# Designing a minibinder against a peptidyl-prolyl isomerase

This site poses a problem of mixed chemistry. Aromatic and aliphatic side chains lie beside charged residues and exposed backbone, so a binder must cover greasy surface without stranding polar groups. The target is a peptidyl-prolyl cis-trans isomerase from Pseudomonadota, and the binder has 64 residues. Every structure and binding outcome here comes from prediction, with nothing measured.

Target sequence: MKKLLLSFSCLFFLVSCNQDTNIQNNLLESEKFLVTNLLNSGVVELESGLQYLVLDSVNFEEAHPKLTDTITADFHGTLINGKVFWSSVEMGEPLTIQLSKLIPGCQKVISYMREGDRWRVFIHPDLAYGEEGRPTIPPNSALIFDIELFSFRSDI

Starting binder: QKKEESESEKSEKEEKEIAKRLKELKKKGVDPKKIAKLKQKLAGGPFVNLEEVFEDFMNELEDD

Predicted starting complex, target first:
């Protein structure tokens, strides 16, 4: 039993060894991208590993979403190589969700947005999916989200 | 019985549970378009907790 399990683990371990090399290279690529991106005009660093660029801002209200609020927004997410990993725009339906249910980078940046903002957001993997990743997001990927905030409401 | 669960084994367990729940929704006759959207959200949506994604989906079905 234990020896058989070790055999299966060895097979998966061989695949993991290739991914381990890519994990470190991906982290270096992600961090290099974020450092270089701060040189682009208009990019603002909100905190370490979290940057944004205002693409459009049409605001009639000054309020910001709270973590307990439900937001309605479009998200268009790409990796640093330009590959789309997920997009509510391509799905044809904005995302409506409580802000606290999003990844930490999105929680933070959206709490600074107002209705009518469209921002390009650059998120270090530590504020997203880290080494774990997702089926469409390799380990240690920086994420680029174009986020357009349409509305938010208090659930109370 | 000391058993270490690796990140690889954790991920496989989550993948199997997700696949099982998606099959159950399909058997119950849930709209295939809604299941496809749920699947995309689970694959790469900006969500921190996949179980909450399932809960929200199930709650939306009840509201219909």
């Amino acid at each position: 039993m234990k020896k058989l399990l070790l055999s299966f683990s060895c097979l998966f371990f061989l695949v993991s060894c290739n991914q381990d090399t890519n994990i470190q290279n991906n982290l270096l690529e992600s961090e290099k991208f974020l450092v270089t991106n701060l040189l682009n005009s208009g990019v603002v660093e909100l905190e370490s590993g979290l940057q944004y660029l205002v693409l459009d801002s049409v605001n009639f209200e000054e309020a910001h979403p709270k973590l307990t609020d439900t937001i309605t927004a479009d998200f268009h997410g790409t990796l640093i190589n330009g590959k789309v990993f997920w997009s509510s725009v391509e799905m044809g339906e904005p995302l409506t969700i409580q802000l606290s249910k999003l990844i930490p980078g999105c929680q933070k940046v959206i709490s600074y947005m107002r209705e009518g903002d469209r921002w390009r957001v650059f998120i270090h993997p530590d504020l997203a999916y880290g080494e774990e990743g997702r089926p469409t997001i390799p380990p240690n990927s920086a994420l680029i989200f174009d986020i357009e905030l349409f509305s938010f409401r208090s659930d109370i | 019985q000391k058993k270490e669960e690796s990140e690889s084994e954790k991920s496989e367990k989550e993948e199997k549970e997700i696949a099982k729940r998606l099959k159950e929704l399909k058997k119950k006759g849930v709209d295939p378009k809604k299941i496809a959207k749920l699947k995309q959200k689970l694959a790469g949506g900006p969500f921190v907790n996949l179980e909450e994604v399932f809960e929200d989906f199930m709650n939306e079905l009840e509201d219909d």

The binder has three helices, and the loop between helices 2 and 3 sets Pro46 among the target's Phe75, Trp86, Leu102 and Phe145. Each design adds mutations to the best design so far and is compared with it.

## The central loop and its flanks

The first design combines Ala43→Glu, Phe47→Val and Leu50→Ala, and is predicted to bind worse. Originally, the binder's Ala43 ends helix 2 against the target's Pro135, its loop residue Phe47 covers Leu95 and Ile97, and its Leu50 grazes Arg134 from helix 3. The smaller side chains may leave surface uncovered, but the mutant has no reliable placement in which to check.

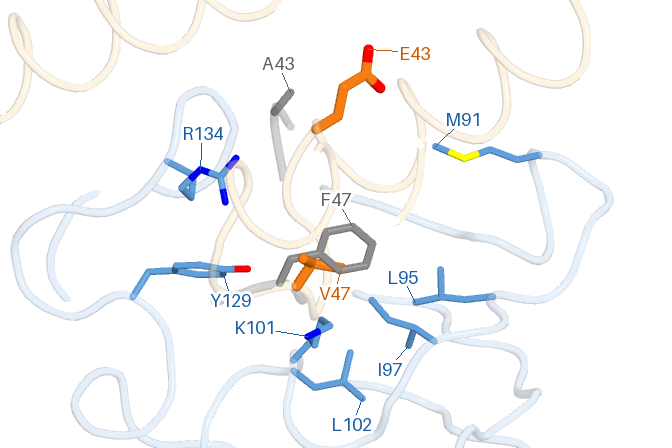
Phe47→Val and Ala43→Glu with target residues including Leu95, Ile97 and Tyr129; old side chains are gray, new ones orange and the target's residues blue. These views use one predicted model apiece and draw its polar contacts as dashes; the text follows the consensus of the predictions, so the two can differ.

Ala43→Thr with Phe47→Asp is expected to hurt. No convincing complex emerges. A carboxylate is a poor chemical match for the target's Leu95 and Ile97, which may matter, although the threonine's effect cannot be separated out.

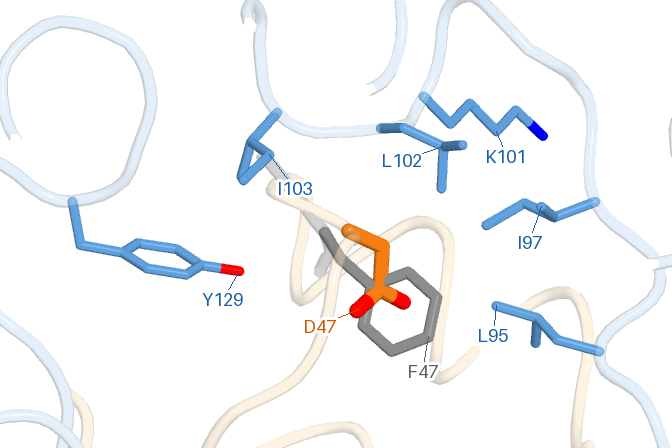
Phe47→Asp with the target's Leu95, Ile97 and Tyr129.

Pairing Ala43→Lys with Phe47→Leu is predicted to destabilize the complex. Leucine keeps the greasy character of phenylalanine, yet the binder's position becomes uncertain. The original contacts do not say whether the changed shape or the added lysine is responsible.

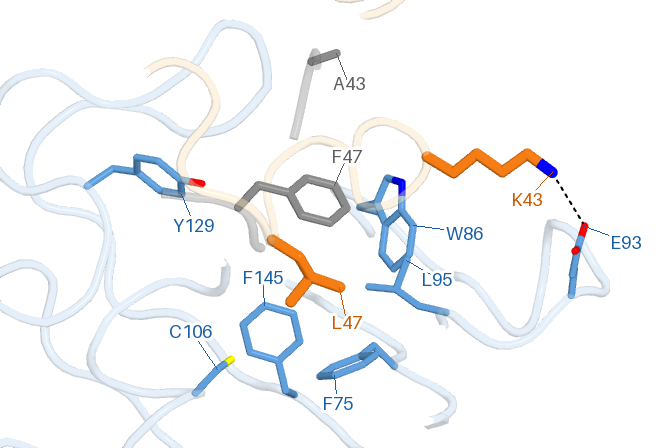
Phe47→Leu and Ala43→Lys with target residues including Trp86, Leu95 and Tyr129.

## Along helix 2

With Leu42→Arg, Ala43→Phe and Asp56→Pro, the binder is predicted to bind worse, and its placement is unresolved. Its Leu42 lies just within reach of the target's Arg134, so arginine could bring like charges together. Its Asp56 has no lasting target contact, but proline there could disturb helix 3.

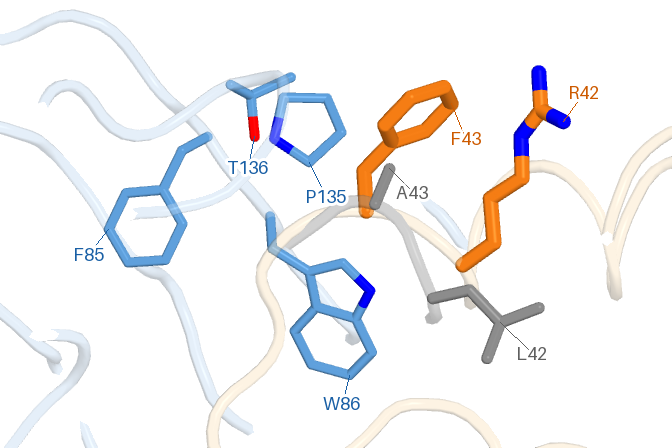
Ala43→Phe and Leu42→Arg with the target's Trp86, Pro135 and Thr136.

Lys41→Tyr and Leu42→Val together are expected to hurt. The binder's original residues only brush the target, Lys41 at Trp86 and Leu42 at Arg134 and Pro135. Valine's branched side chain suits helices less well than leucine's, but without a dependable model of the complex the cause stays open.

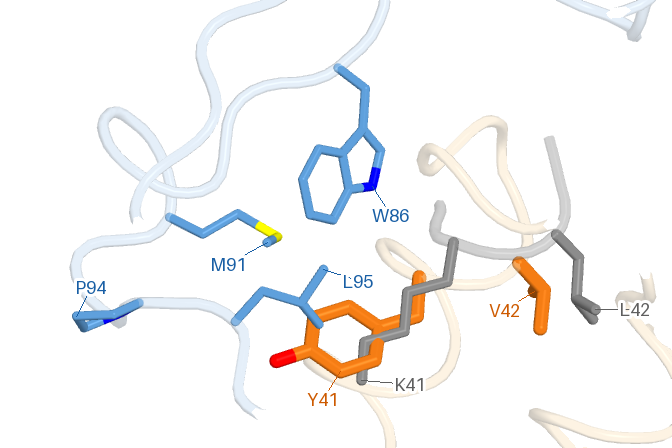
Lys41→Tyr and Leu42→Val with the target's Trp86, Met91 and Leu95.

Next come Lys37→Tyr and Ala43→Ser, which are predicted to destabilize the complex. The binder's Lys37 lays its chain against the target's Met91 and forms a salt bridge with Glu93. The mutant cannot be placed with confidence, but tyrosine has no positive charge to offer that partner.

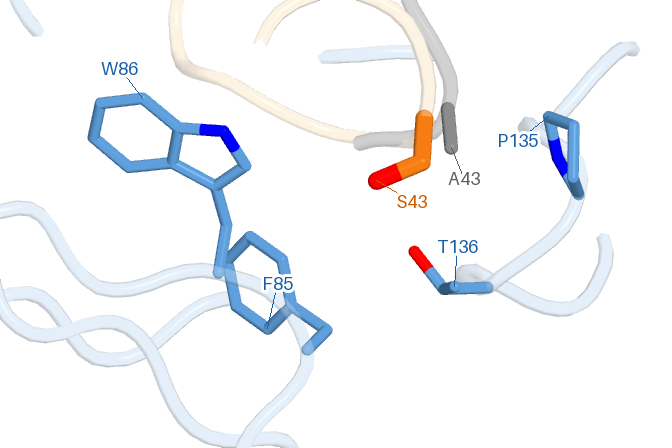
Ala43→Ser with the target's Phe85, Trp86, Pro135 and Thr136.

## The aromatic pocket and its surroundings

A design carrying Gln40→Asn and Pro46→Lys is predicted to bind worse. The binder's Gln40 rests against the target's Met91, while its Pro46 fills the aromatic pocket and shares a backbone hydrogen bond with Ile103. No trustworthy complex results. Asparagine shortens the reach, and lysine would plausibly pay heavily to bury its charge.

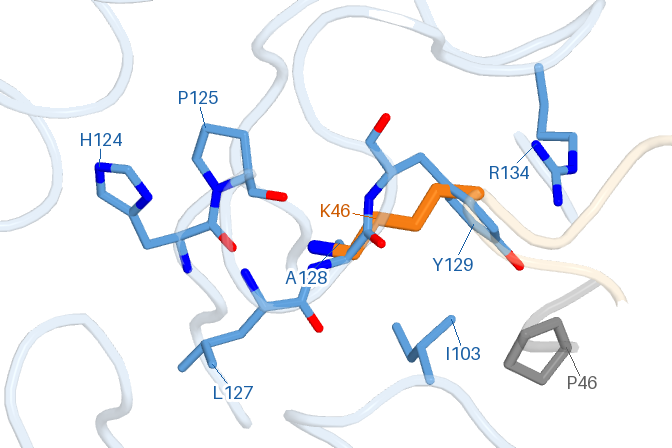
Pro46→Lys, laid onto the earlier design's pose, with the target's Ile103, Tyr129 and Arg134.

Glu9→Asp, Glu12→Phe and Lys37→Tyr are expected to hurt as a set, and the binder again lacks a clear position. Neither helix 1 glutamate holds a stable target contact beforehand. Tyrosine at 37 recurs with different companions, which strengthens, without proving, the case for a positive charge near the target's Glu93.

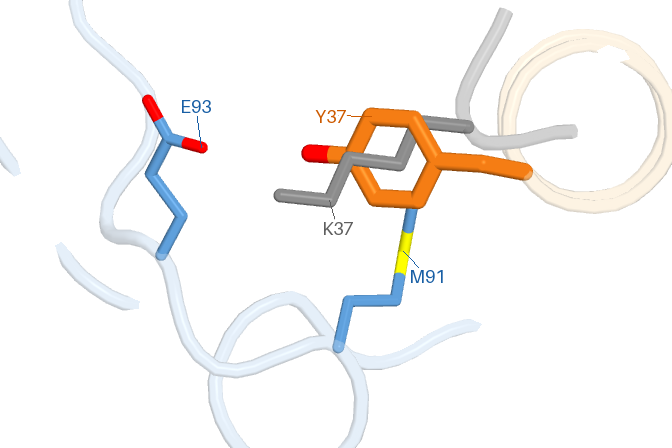
Lys37→Tyr with the target's Met91 and Glu93.

For Glu12→Ser with Phe47→Arg, the prediction is worse binding. The binder's Glu12 has no regular partner to lose, so suspicion falls on arginine, which would bring charge to the target's Leu95 and Ile97, near its positive Lys101. The modelled complex is too uncertain to confirm this.

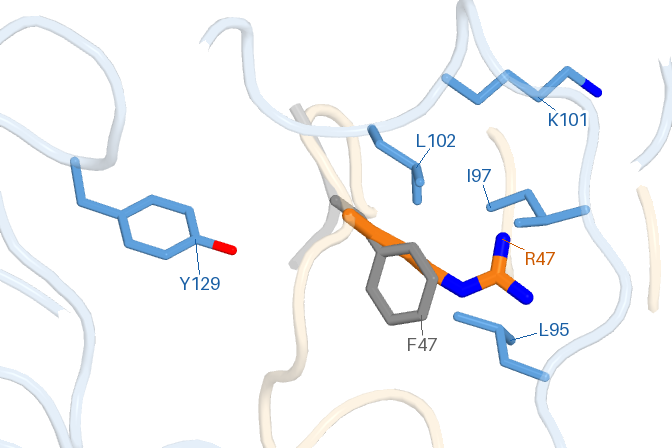
Phe47→Arg with the target's Leu95, Ile97 and Lys101.

Combining Glu14→Ile with Phe47→His is predicted to destabilize the complex. Isoleucine removes a negative charge from helix 1 close to the target's Glu132, which looks attractive on paper. However, histidine offers Leu95 and Ile97 a more polar ring, and no settled arrangement appears. The starting binder remains the best design so far.

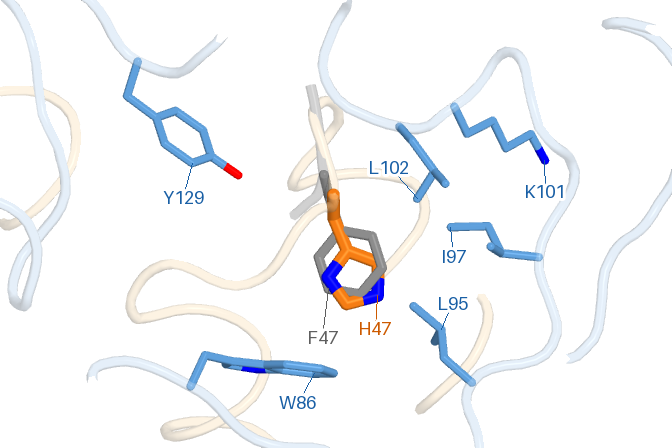
Phe47→His with the target's Trp86, Leu95 and Ile97.

## Helix contacts around the pocket

Glu7→Pro, Lys37→Arg and Ala43→Glu are predicted to stabilize the complex, and all are carried forward. In helix 1, Pro7 meets the target's Ile23 and Glu131, where glutamate had no consistent contact. The binder's Arg37 stays against Met91, though without the salt bridge to Glu93. Its Glu43 preserves the Pro135 contact and the backbone hydrogen bonds to Thr136, so this position can accept more than alanine.

Elsewhere, the binder's Glu15 and Leu50 settle against the target's Pro135 and Arg134, respectively. The broader interface may explain the gain.

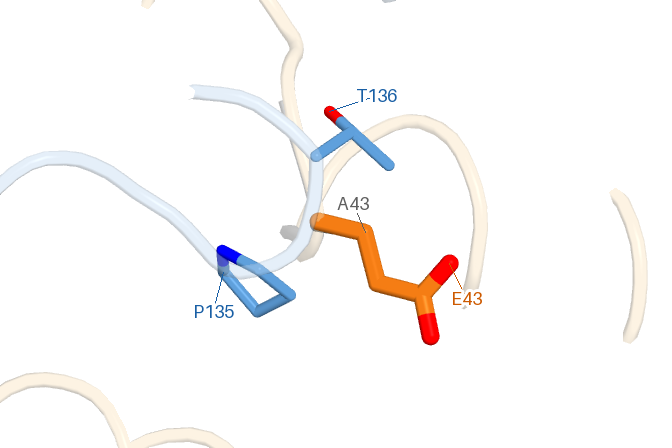
Ala43→Glu with the target's Pro135 and Thr136.

Lys41→Arg, Glu43→Asp and Glu52→Pro are expected to hurt greatly, leaving no credible complex. The first two conserve charge beside the target's Trp86 and Pro135. The third removes the binder's contact and salt bridge with the target's Lys101 and puts proline into helix 3, making it the likeliest culprit, though it is not tested alone.

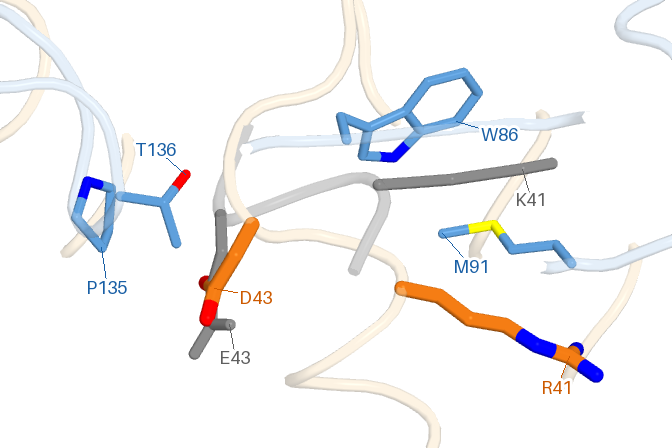
Glu43→Asp and Lys41→Arg with the target's Trp86, Pro135 and Thr136.

The binder with Ser11→Leu, Lys41→Glu and Pro46→Phe is predicted to bind worse. Its Ser11 and Lys41 only skim the target's Glu132 and Trp86, whereas its Pro46 is central. Phenylalanine is hydrophobic, but it is larger and leaves the backbone freer. Although the mutant's placement is unreliable, both replacements of Pro46 fit the idea that the pocket prefers proline's shape.

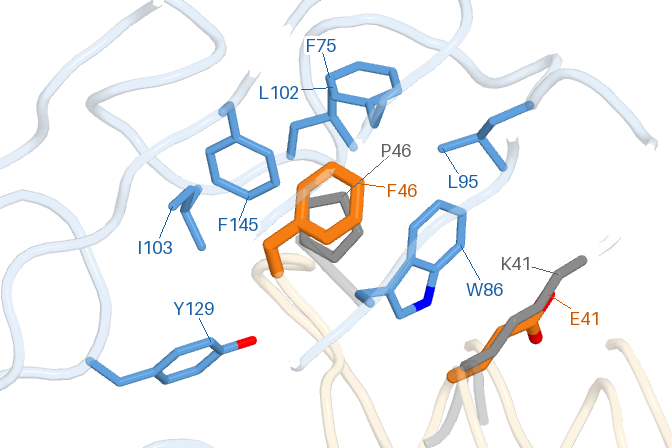
Pro46→Phe and Lys41→Glu with the target's Phe75, Trp86, Leu102 and Phe145.

## The loop beside Leu95 and Lys101

Glu4→Asn with Val48→Ala is expected to help, and this becomes the best design so far. Position 4 stays free of lasting target contacts. In the loop, Ala48 gives up valine's side-chain contact with the target's Lys101 but keeps the backbone hydrogen bond. The binder's Gln40 also gains a backbone hydrogen bond to Trp86. A smaller side chain may let the binder seat differently, but these contacts explain the gain only in part.

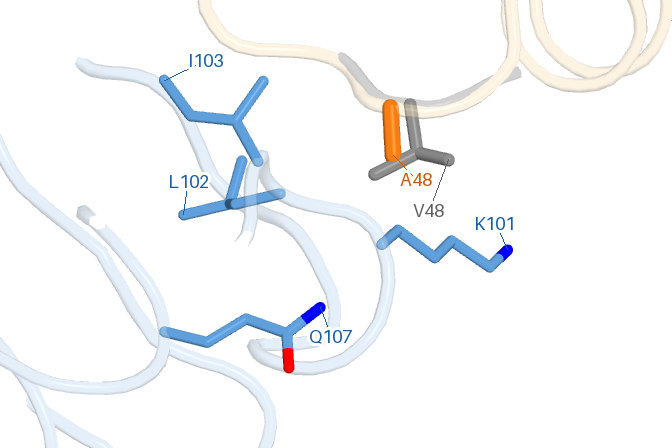
Val48→Ala with the target's Lys101, Leu102 and Ile103.

Gln40→Arg, Lys41→Leu and Phe47→Val are together predicted to stabilize the complex, and they are kept. Arg40 preserves the contacts with the target's Trp86 and Met91. Val47 keeps its backbone hydrogen bond to Tyr129 but gives up phenylalanine's coverage of Trp86, Leu95 and Ile97. Leu41 now lies against Trp86 and Leu95, where lysine hardly reached. The binder's Arg37 also meets the target's Glu93, and its Ala48 gains contact with Ile103 and a backbone hydrogen bond to Arg134.

Val47 also appeared in the first design, which had lysine at 41. A reasonable inference is that leucine takes over part of phenylalanine's job, so the two positions should be considered together.

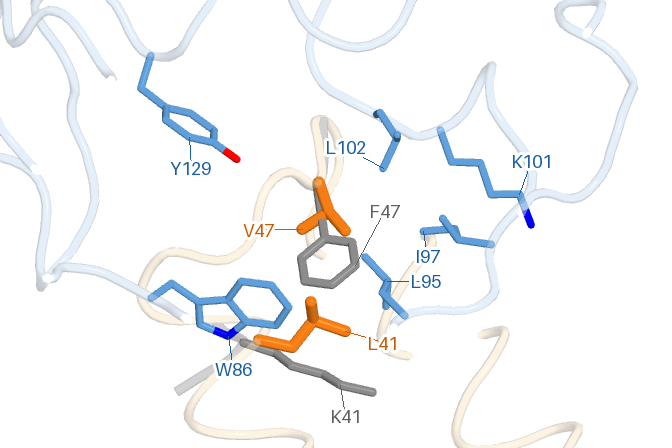
Phe47→Val and Lys41→Leu with the target's Trp86, Leu95, Ile97 and Tyr129.

## The polar rim and the hydrophobic patch

Adding Ser8→His, Glu12→Met and Glu43→His gives a design that is predicted to bind better, and it takes the lead. Two previously unengaged helix 1 positions now reach the target: His8 hydrogen-bonds to the backbone of Glu132 and leans on Pro139, while Met12 covers Pro135. His43 rests against Thr136 in place of glutamate's Pro135 contact and backbone hydrogen bonds.

The binder's Pro7 and Ser11 also meet the target's Glu132, and Ser11 hydrogen-bonds to the backbone of Gly133. Its Glu14 loses a salt bridge with Arg134. Wider coverage by helix 1, including a flexible nonpolar chain over a proline ring, probably outweighs the losses.

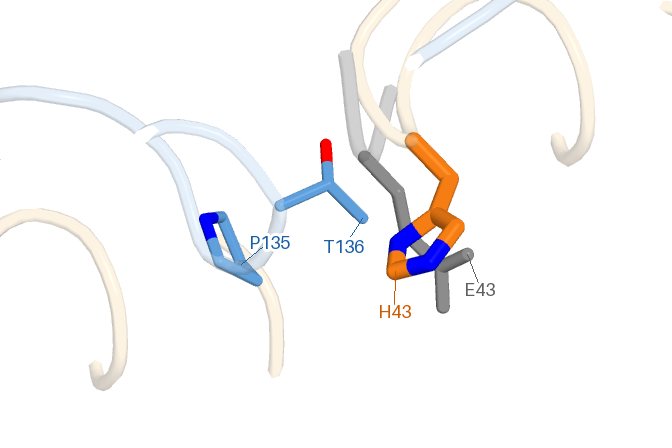
Glu43→His with the target's Pro135 and Thr136.

Ser11→Ile and Glu15→Ser are expected to help, and both are retained. Ile11 trades serine's hydrogen bond for contact with the target's Arg134 as well as Glu132, whose carbon chains can accommodate a nonpolar neighbor. Ser15 largely withdraws from Pro135, while the binder's His43 shifts from Thr136 onto that ring. Its His8 gains contact with Glu132 and its Arg37 with Met91. Closer packing may account for the gain; the earlier Leu11 came with a Pro46 replacement, so it is no fair comparison.

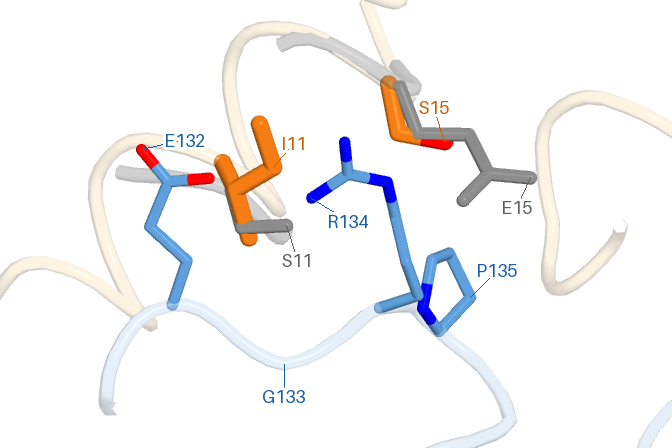
Ser11→Ile and Glu15→Ser with the target's Glu132, Gly133, Arg134 and Pro135.

With Leu41→Gln and Val47→Glu, the binder is predicted to bind far worse. Gln41 only grazes the target's Trp86 and Leu95, which leucine covered. Glu47 keeps the backbone hydrogen bond to Tyr129 and reaches Ile97, but brings a charge to nonpolar surface. The patch probably suffers from losing both hydrophobic partners at once.

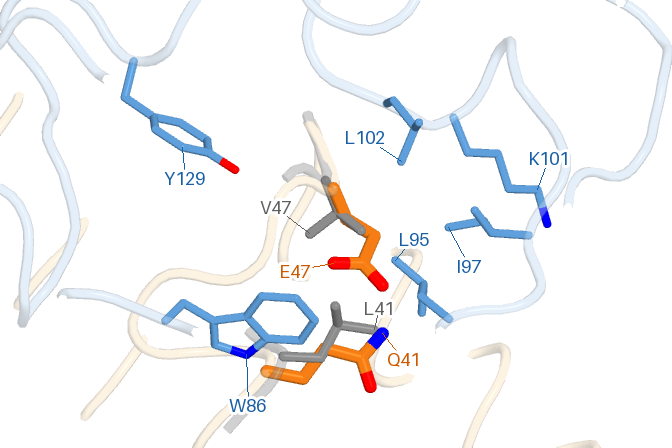
Val47→Glu and Leu41→Gln with the target's Trp86, Leu95, Ile97 and Tyr129.

## What this target wants from a binder

The best design overall is the one completed by Ser11→Ile and Glu15→Ser. It is predicted to bind far better than the start, with a confidently modelled interface.

Final binder: QKKNESPHEKIMKESKEIAKRLKELKKKGVDPKKIARLKRLLHGGPVANLEEVFEDFMNELEDD

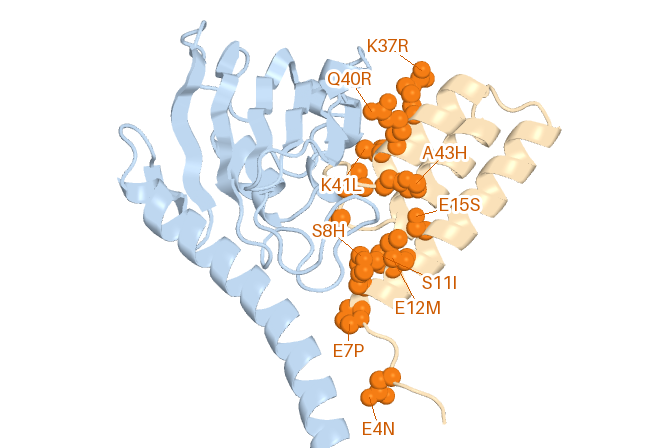
The whole final complex, with the target pale blue, the binder pale orange and side chains that differ from the start as orange spheres.

The predictions favor proline at binder position 46, inside the target's aromatic pocket. Around it, binder positions 43 and 45 to 48 supply backbone hydrogen bonds to the target's Thr136, Tyr129, Ile103, Lys101 and Arg134. Alanine suffices at 48, and 43 accommodates alanine, glutamate or histidine. The target's Trp86 and Leu95 call for hydrophobic cover, best supplied here by the binder's Leu41 with Val47 alongside.

At the edges, the models favor arginines at binder positions 37 and 40 over the target's Met91, with Arg37 pairing with Glu93. In helix 3, the binder's Glu52 and Asp56 suit the target's Lys101, and its Leu50 meets Arg134. In helix 1, Pro7, His8, Ile11 and Met12 provide mostly nonpolar cover and a hydrogen bond along the target's loop from Glu131 to Pro139.

The predictions argue against replacing the binder's Pro46, putting charged or polar residues at 47, placing tyrosine at 37 and introducing proline into helix 3. Because every mutation arrives with others, these preferences are inferences from combinations.